How do you grip a greasy patch that has acids at its edges? A binder has to cover the methionines, isoleucines and leucines while giving the nearby carboxylates polar partners or leaving them in water. That is the problem posed by a largely helical surface on our target, an MbcA/ParS/Xre antitoxin family protein from Bosea.

Here is the target: MIPAVLRLLDRWQADDPTVCRILNIEPDRLLAWRVGKYDDCGEELTTRLMILLHIHTRLRVMFTDPQRGYGWVSRPNDQFHGHTPLEVLGQRGLQGLIRVMDYLDAEAAS

And here is our starting binder, a nanobody: QVQLQESGGGLVQPGGSLRLSCAASGSTSSIKFIGWYRQVPGKERELVATIASGGLTFFADSARGRFTISRGNAKNTVYLQMNNLKPEDTAVYYCWSYSSSGSRLTTWGQGTQVTVSS

This is the structural model for those sequences.
Amino acid sequence: MIPAVLRLLDRWQADDPTVCRILNIEPDRLLAWRVGKYDDCGEELTTRLMILLHIHTRLRVMFTDPQRGYGWVSRPNDQFHGHTPLEVLGQRGLQGLIRVMDYLDAEAAS
Amino acid sequence: QVQLQESGGGLVQPGGSLRLSCAASGSTSSIKFIGWYRQVPGKERELVATIASGGLTFFADSARGRFTISRGNAKNTVYLQMNNLKPEDTAVYYCWSYSSSGSRLTTWGQGTQVTVSS
Repeated sequence: MIPAVLRLLDRWQADDPTVCRILNIEPDRLLAWRVGKYDDCGEELTTRLMILLHIHTRLRVMFTDPQRGYGWVSRPNDQFHGHTPLEVLGQRGLQGLIRVMDYLDAEAAS
Repeated sequence: QVQLQESGGGLVQPGGSLRLSCAASGSTSSIKFIGWYRQVPGKERELVATIASGGLTFFADSARGRFTISRGNAKNTVYLQMNNLKPEDTAVYYCWSYSSSGSRLTTWGQGTQVTVSS
């Protein structure tokens, strides 16, 4: 899961500080991952990784062109009070990830 | 509230197979992820496999290629098919679910022992 999420966040153009906020990890851990030194993930970090990949899957269905899905996370959004989805994902705790996931799940059900 | 009940654990020889079942009840429509973690005594629980509400599956590297995860016809039962079992797969296996709403987001089953020994 870690390499796939890192590739996804790169396509979302998330810089390293943003990646650290989204995943709730220290910069040294991210640097280790980027050179292929993966470590064990606790249940919370594993959940964050799964939510991000689930969000990606929802965007792949919602947008025929994958680039529109990647761009969606960087556009200000009225559903998030003018914040970008990427900013919401970086909120403290799991609340931001859950908000973005729940929004996309609701769109997929309509 | 979600409730989870595991079954199917046991003793098996190396190279053998075992199928775990997890029955979910209660507020099952709120489940976003459901699957399996395992715990070796003295260590933290680690991911084995999960399946998302949209059908996306997740596997630990140690399980990839050997284990499969599926839902039953009613989608309230999750199965873990474990093939080519190794002694390092010996652990207590917990069904686990994650919901986006409700009073408790995470639910754990009681666990079922899997023992792989020659």

Every structure and every effect on binding here comes from computation, and none from measurement. Numbering runs sequentially along each chain, without an antibody scheme.

At the outset, the binder's Phe33, Thr50, Phe58 and Trp96 gather around the target's Met50. At one edge, the binder's Lys32 pairs with target Asp102 and Asp105, and at another, its Trp96 hydrogen-bonds to target Glu43. Each mutant is made from the best design so far, which I call the baseline, and replacements are always in the binder.

We begin in CDR2, with Ser53Trp and Phe58Asp. Ser53 only grazes target His54 and Arg58, while Phe58 rests against target Met1, Met50 and Leu53. Relative to the baseline, predicted binding deteriorates sharply. No reliable complex emerges, so there are no new contacts to inspect. A carboxylate probably suits that nonpolar patch poorly, but the bulky tryptophan may share the blame.

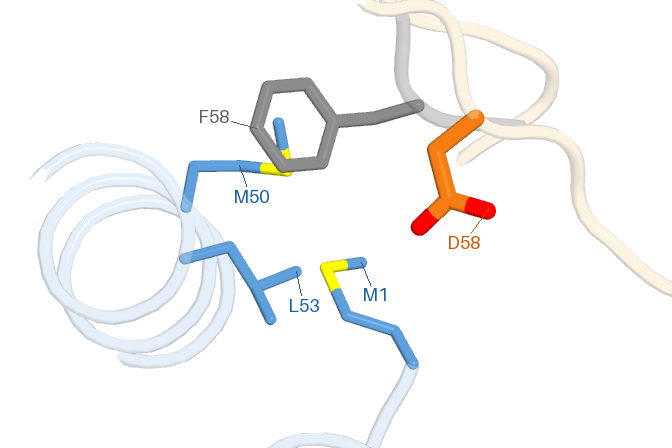
Phe58Asp, with the old side chain in gray, the new one in orange, and target Met1, Met50 and Leu53 in blue. Here and below, any dashes link polar atoms that lie close in one sampled model; only those that persist from model to model count as bonds in the text.

Next come Gly54Ser in CDR2 and Thr106Ser in CDR3. The glycine brushes target His54 and Arg58, and the threonine just reaches target Glu43. In this mutant, the modelled association is stronger than in the baseline. Ser54 now hydrogen-bonds to target His54 and Ser106 to target Glu43, which loses its contact with the binder's Tyr37. Small hydroxyls seem to suit these polar edges, though we cannot divide the credit. Both replacements carry forward.

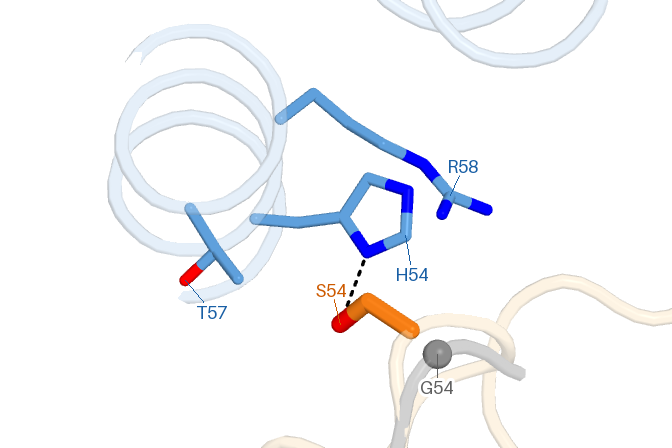
Gly54Ser beside target His54, Thr57 and Arg58.

Now take Tyr98Phe in CDR3, where the tyrosine leans on target Thr47. Against the baseline, this mutant wins on predicted affinity. The phenylalanine keeps that contact and adds target Ile51, Leu94 and Ile98. With no hydroxyl to satisfy, the ring can presumably settle more fully among these aliphatic side chains. Phe98 joins the two serines in the baseline.

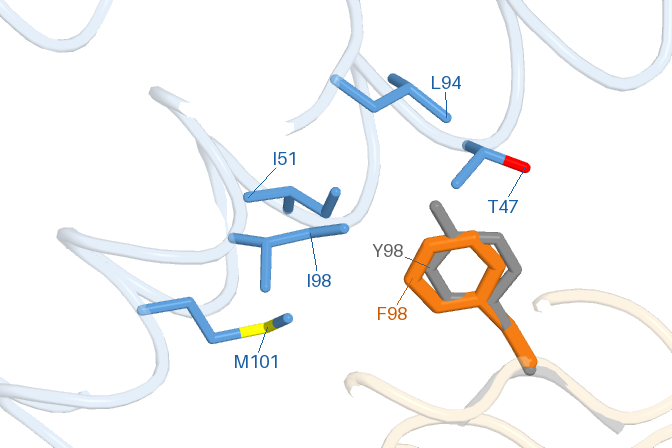
Tyr98Phe among target Thr47, Ile51, Leu94, Ile98 and Met101.

Suppose we combine Lys32Tyr in CDR1 with Phe98Tyr. Lys32 lies against target Met101 and forms salt bridges to target Asp102 and Asp105, while Phe98 occupies the patch we just met. The pair merits a look because it impairs computed binding. Tyr32 touches target Met101 and hydrogen-bonds to Asp102, but the salt bridges go, as does the bond from binder Ser100 to that aspartate. Tyr98 loses target Ile51 and Leu94. Lost charge pairing and poorer packing could both contribute.

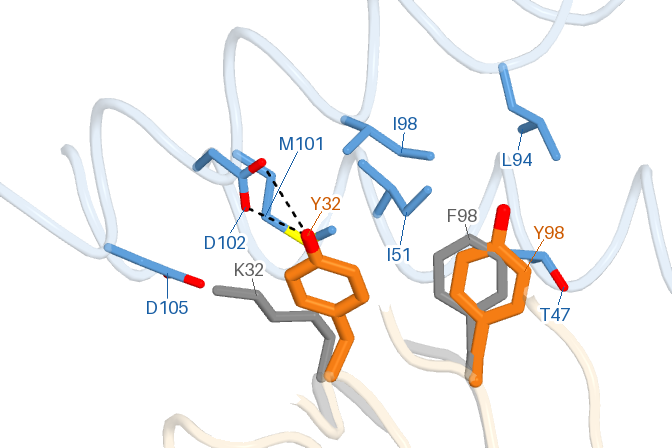
Phe98Tyr and Lys32Tyr, with target residues including Ile51, Leu94, Asp102 and Asp105.

Thr57Leu changes a CDR2 residue that has no lasting contact with the target. Relative to the baseline, predicted binding is essentially unchanged. The leucine finds no steady partner either, so its extra hydrophobic surface apparently goes unused. We keep the threonine.

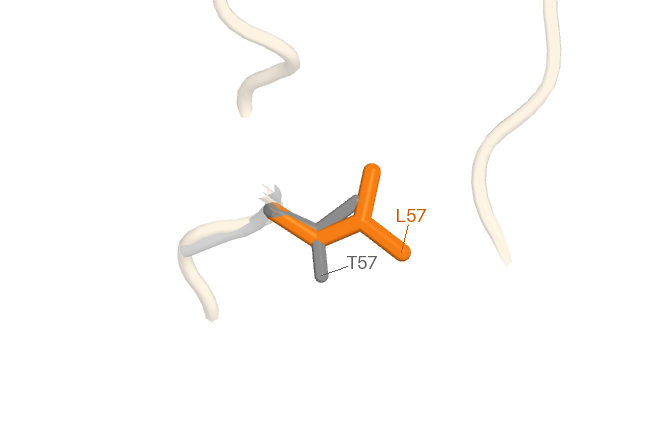
Thr57Leu, with no target residue near enough to be drawn.

Consider Phe33Ile in CDR1 together with Ser106Thr. Phe33 sits among target Met50, Ile51, His54 and Met101, and Ser106 bonds to target Glu43. In this mutant, the expected hold on the target is far weaker than the baseline's, and no dependable arrangement is found. Since the starting design forms an interface with Thr106, I suspect the lost aromatic ring, although this pair does not isolate it.

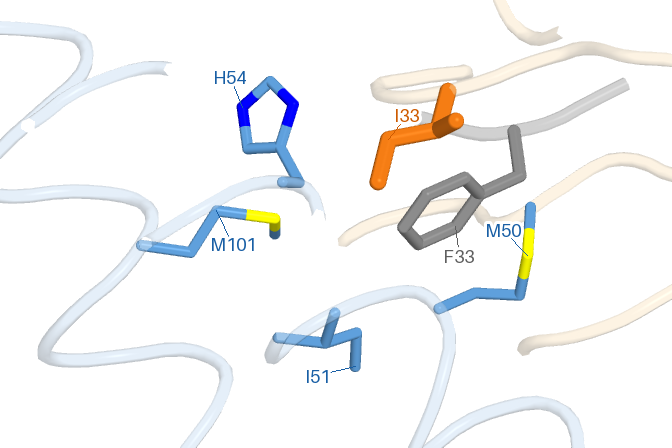
Phe33Ile facing target Met50, Ile51, His54 and Met101.

Back in CDR3, we have Trp96Asn and Phe98His. Trp96 bonds to target Glu43 and covers Met50, while Phe98 meets target Thr47, Ile51, Leu94 and Ile98. Against the baseline, the mutant loses heavily on predicted affinity. Asn96 scarcely reaches target Glu43. His98 hydrogen-bonds to target Glu43 and Thr47 but leaves the aliphatic patch, and binder Ser54 and Ser100 lose their hydrogen bonds. The new polar contacts apparently cannot repay so much lost packing.

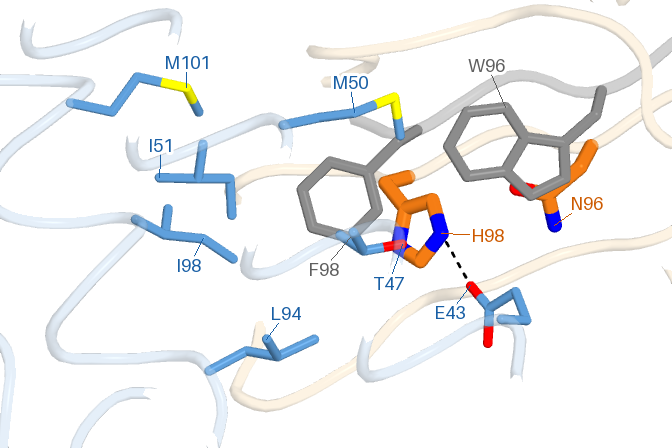
Phe98His and Trp96Asn, with target residues including Glu43, Thr47, Met50 and Ile51.

What about Phe98Tyr with Leu105Tyr? Phe98 lies on the aliphatic patch, and Leu105, also in CDR3, skims target Leu94 and Ile98. This combination is of interest because it weakens modelled binding. Tyr98 again retains only target Thr47 and Ile98, Tyr105 has no steady partner, and the binder's Leu47 leaves target Thr46. The hydroxyl at position 98 may be explanation enough, so the effect of Tyr105 stays open.

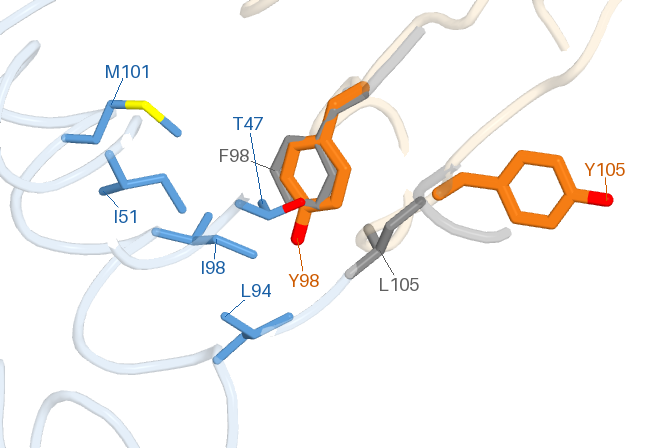
Phe98Tyr and Leu105Tyr, with target Thr47, Ile51, Leu94, Ile98 and Met101.

The next mutant pairs Leu56Met in CDR2 with Ser106Val. Leu56 touches target Leu53, and Ser106 has its bond to target Glu43. Predicted binding stays about level with the baseline, which we retain. Met56 keeps the leucine's contact, while Val106 and binder Tyr37 both press against target Glu43. The hydrogen bonds from binder positions 106 and 100 disappear, so either they matter little or the new packing compensates.

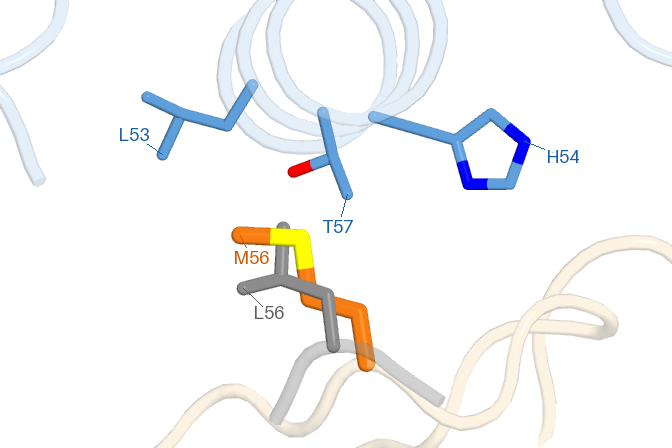
Leu56Met near target Leu53, His54 and Thr57.

Now Lys32Arg and Ser106His alter both acidic edges, where the lysine bridges target Asp102 and Asp105 and the serine bonds to target Glu43. Here the computed association is weaker than in the baseline. Yet Arg32 keeps the salt bridges, and His106 keeps the hydrogen bond while adding contact with target Thr47. Those contacts do not explain the decline. Binder Ser54 and Ser100 do lose their bonds, perhaps because the larger side chains shift the fit.

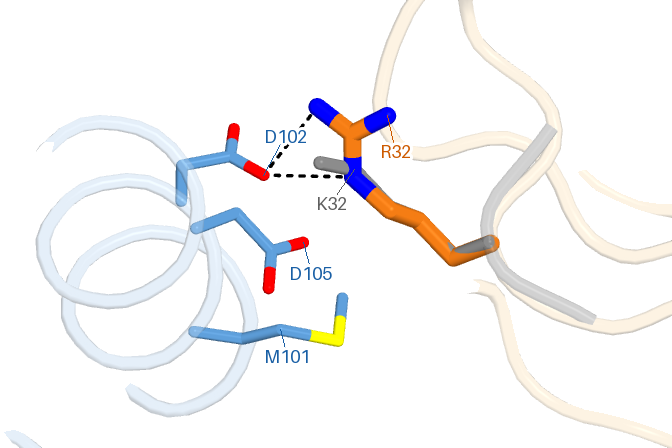
Lys32Arg opposite target Met101, Asp102 and Asp105.

Turn to Ser54Trp and Leu56Phe, where the serine bonds to target His54 and the leucine meets target Leu53. Against the baseline, this mutant loses on expected affinity. Trp54 preserves the hydrogen bond and spreads over target His54, Thr57 and Arg58, while Phe56 trades target Leu53 for Thr57. The contacts give no clear cause, though two large rings may be awkward for this loop to accommodate.

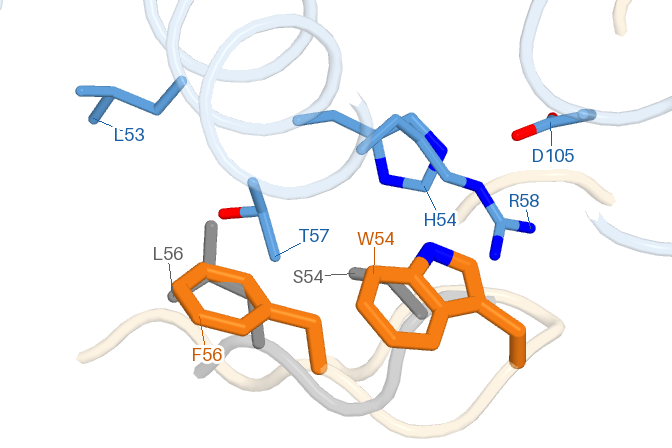
Ser54Trp and Leu56Phe, with target Leu53, His54, Thr57, Arg58 and Asp105.

Here is Phe98His alone, replacing the ring that contacts target Thr47, Ile51, Leu94 and Ile98. It deserves attention because it impairs predicted binding. Histidine holds only target Thr47, and the bonds from binder Ser54 and Ser100 vanish. Alongside the tyrosine results, this suggests that the patch prefers a ring with no polar atoms.

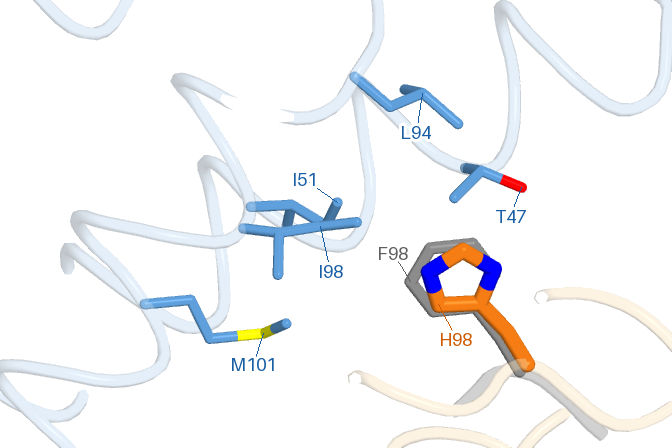
Phe98His beside target Thr47, Ile51, Leu94, Ile98 and Met101.

Thr50Lys takes us to a CDR2 residue tucked against target Met50. Relative to the baseline, modelled binding falls steeply. The lysine still touches that methionine and gains a hydrogen bond to target Thr46, but its neighbours rearrange. Despite some new contacts, binder Trp96 loses target Met50, binder Leu47 loses target Thr46, and binder Ser100 loses target Asp102. A long, charged side chain probably disrupts this closely packed centre.

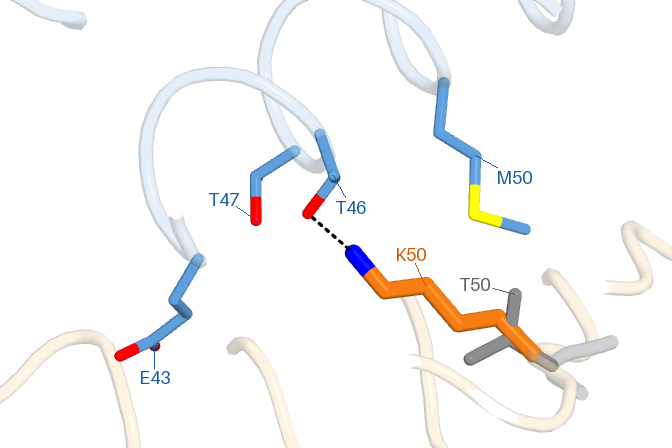
Thr50Lys with target Glu43, Thr46, Thr47 and Met50.

Thr50Ser replaces the same threonine, again starting from its contact with target Met50. In this mutant, predicted binding is about as strong as in the baseline. Serine hardly reaches the methionine, which suggests that staying compact and uncharged matters more here than the threonine's methyl group. The baseline stands.

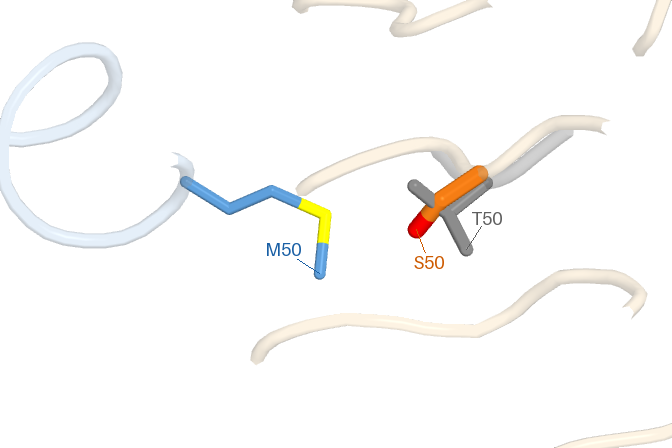
Thr50Ser next to target Met50.

With Ser54Asp and Leu56Gly, we return to the residues that meet target His54 and Leu53, respectively. Against the baseline, the mutant roughly ties on computed affinity and is not carried forward. Asp54 rests on the histidine without a hydrogen bond, and Gly56 makes no lasting contact. Both original interactions look dispensable, unless the replacements offset each other.

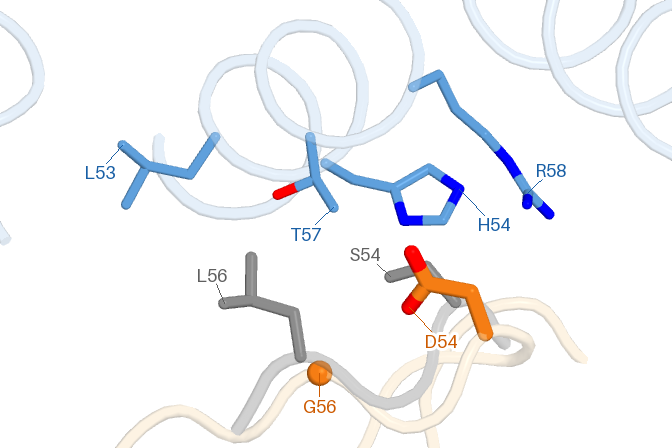
Ser54Asp and Leu56Gly, with target Leu53, His54, Thr57 and Arg58.

In CDR1, take Lys32Gln and Phe33Tyr. Lys32 pairs with the target's two aspartates, and Phe33 contacts target Met50, Ile51, His54 and Met101. The pair is instructive because it severely impairs expected binding. Gln32 offers a hydrogen bond to target Asp105 in place of the salt bridges. Tyr33 keeps the nonpolar contacts and bonds to target His54, while binder Ser54 and Ser100 lose their bonds. The cost could come from the missing charge, the added hydroxyl, or both.

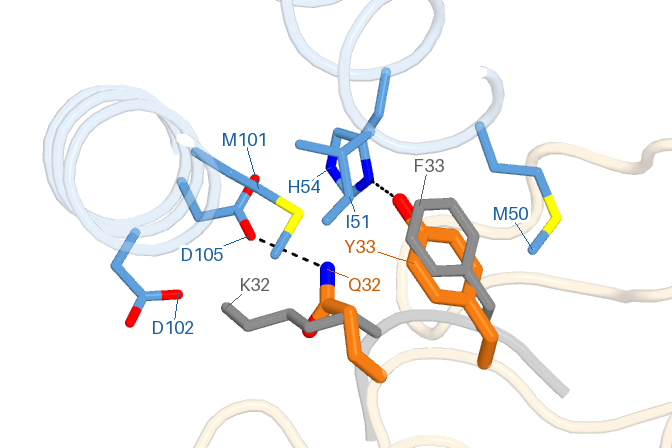
Phe33Tyr and Lys32Gln, with target residues including Met50, His54, Asp102 and Asp105.

Now combine Lys32Tyr with Ala52Gln. The lysine has its salt bridges, and the CDR2 alanine lightly brushes target His54. Relative to the baseline, predicted binding deteriorates greatly. Tyr32 hydrogen-bonds to target Asp102 and Gln52 to target His54, but the salt bridges are gone. Binder Phe33 also leaves target Met101, binder Leu56 shifts to target Thr57, and binder Ser54 loses its bond. Crowding near the histidine may compound the loss of charge.

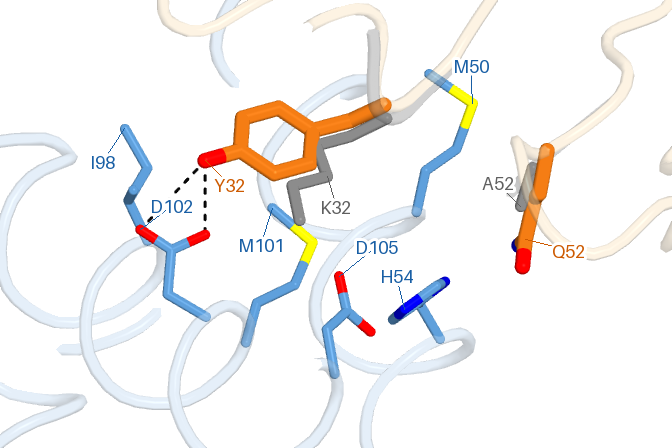
Lys32Tyr and Ala52Gln, with target residues including His54, Met101, Asp102 and Asp105.

Phe33Ala changes only the ring that lies among target Met50, Ile51, His54 and Met101. In this mutant, the modelled association is far weaker than in the baseline, and no trustworthy complex appears. This time the effect belongs to position 33. A methyl group presumably cannot span the surface that the ring covers.

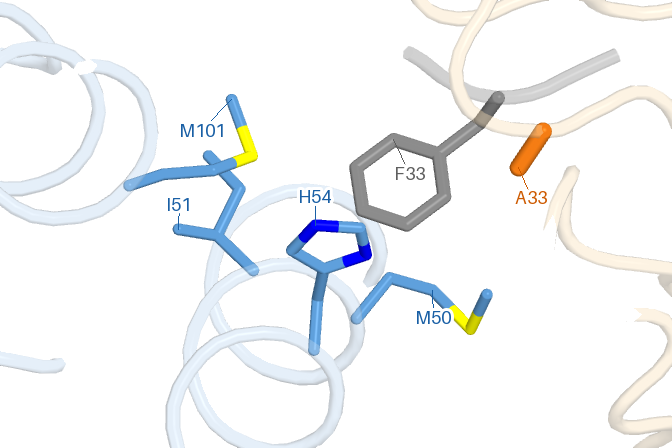
Phe33Ala with target Met50, Ile51, His54 and Met101.

Ser53Glu replaces a serine at the fringe of target His54, Arg58 and Asp105. Against the baseline, it comes out about even on predicted affinity. The glutamate lands near the likewise negative target Asp105, with little apparent penalty, perhaps because water screens the charges at this edge. We keep the serine.

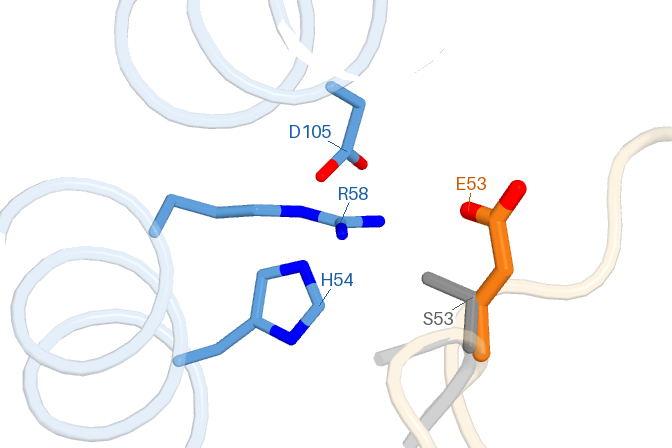
Ser53Glu near target His54, Arg58 and Asp105.

The best design overall therefore carries Gly54Ser, Tyr98Phe and Thr106Ser. Its interface is modelled with confidence, and its predicted binding is far better than that of the starting nanobody.

Here is its sequence: QVQLQESGGGLVQPGGSLRLSCAASGSTSSIKFIGWYRQVPGKERELVATIASSGLTFFADSARGRFTISRGNAKNTVYLQMNNLKPEDTAVYYCWSFSSSGSRLSTWGQGTQVTVSS

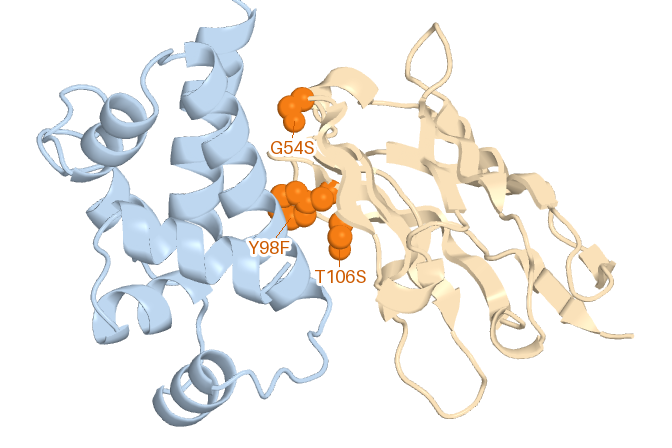
The whole final complex, with the target in pale blue, the binder in pale orange, and the side chains that differ from the start as orange spheres.

So what does this target want? The predictions favor nonpolar aromatic rings over its hydrophobic centre. The clearest cases are binder Phe33, over target Met50, Ile51, His54 and Met101, and binder Phe98, against target Ile51, Leu94 and Ile98. They also favor keeping the binder's Phe58 and Trp96 around target Met50 and its Lys32 opposite the aspartates, although those three are only ever replaced alongside another residue.

Around these anchors, the predictions favor small side chains: threonine or serine at binder position 50, and serines at 54 and 106, where some alternatives are tolerated. They argue against shrinking Phe33, putting a polar ring at 98 or placing lysine at 50, and more tentatively against adding bulk at 52 and 54. On this surface, a new hydrogen bond is not expected to make up for disturbed packing at the centre.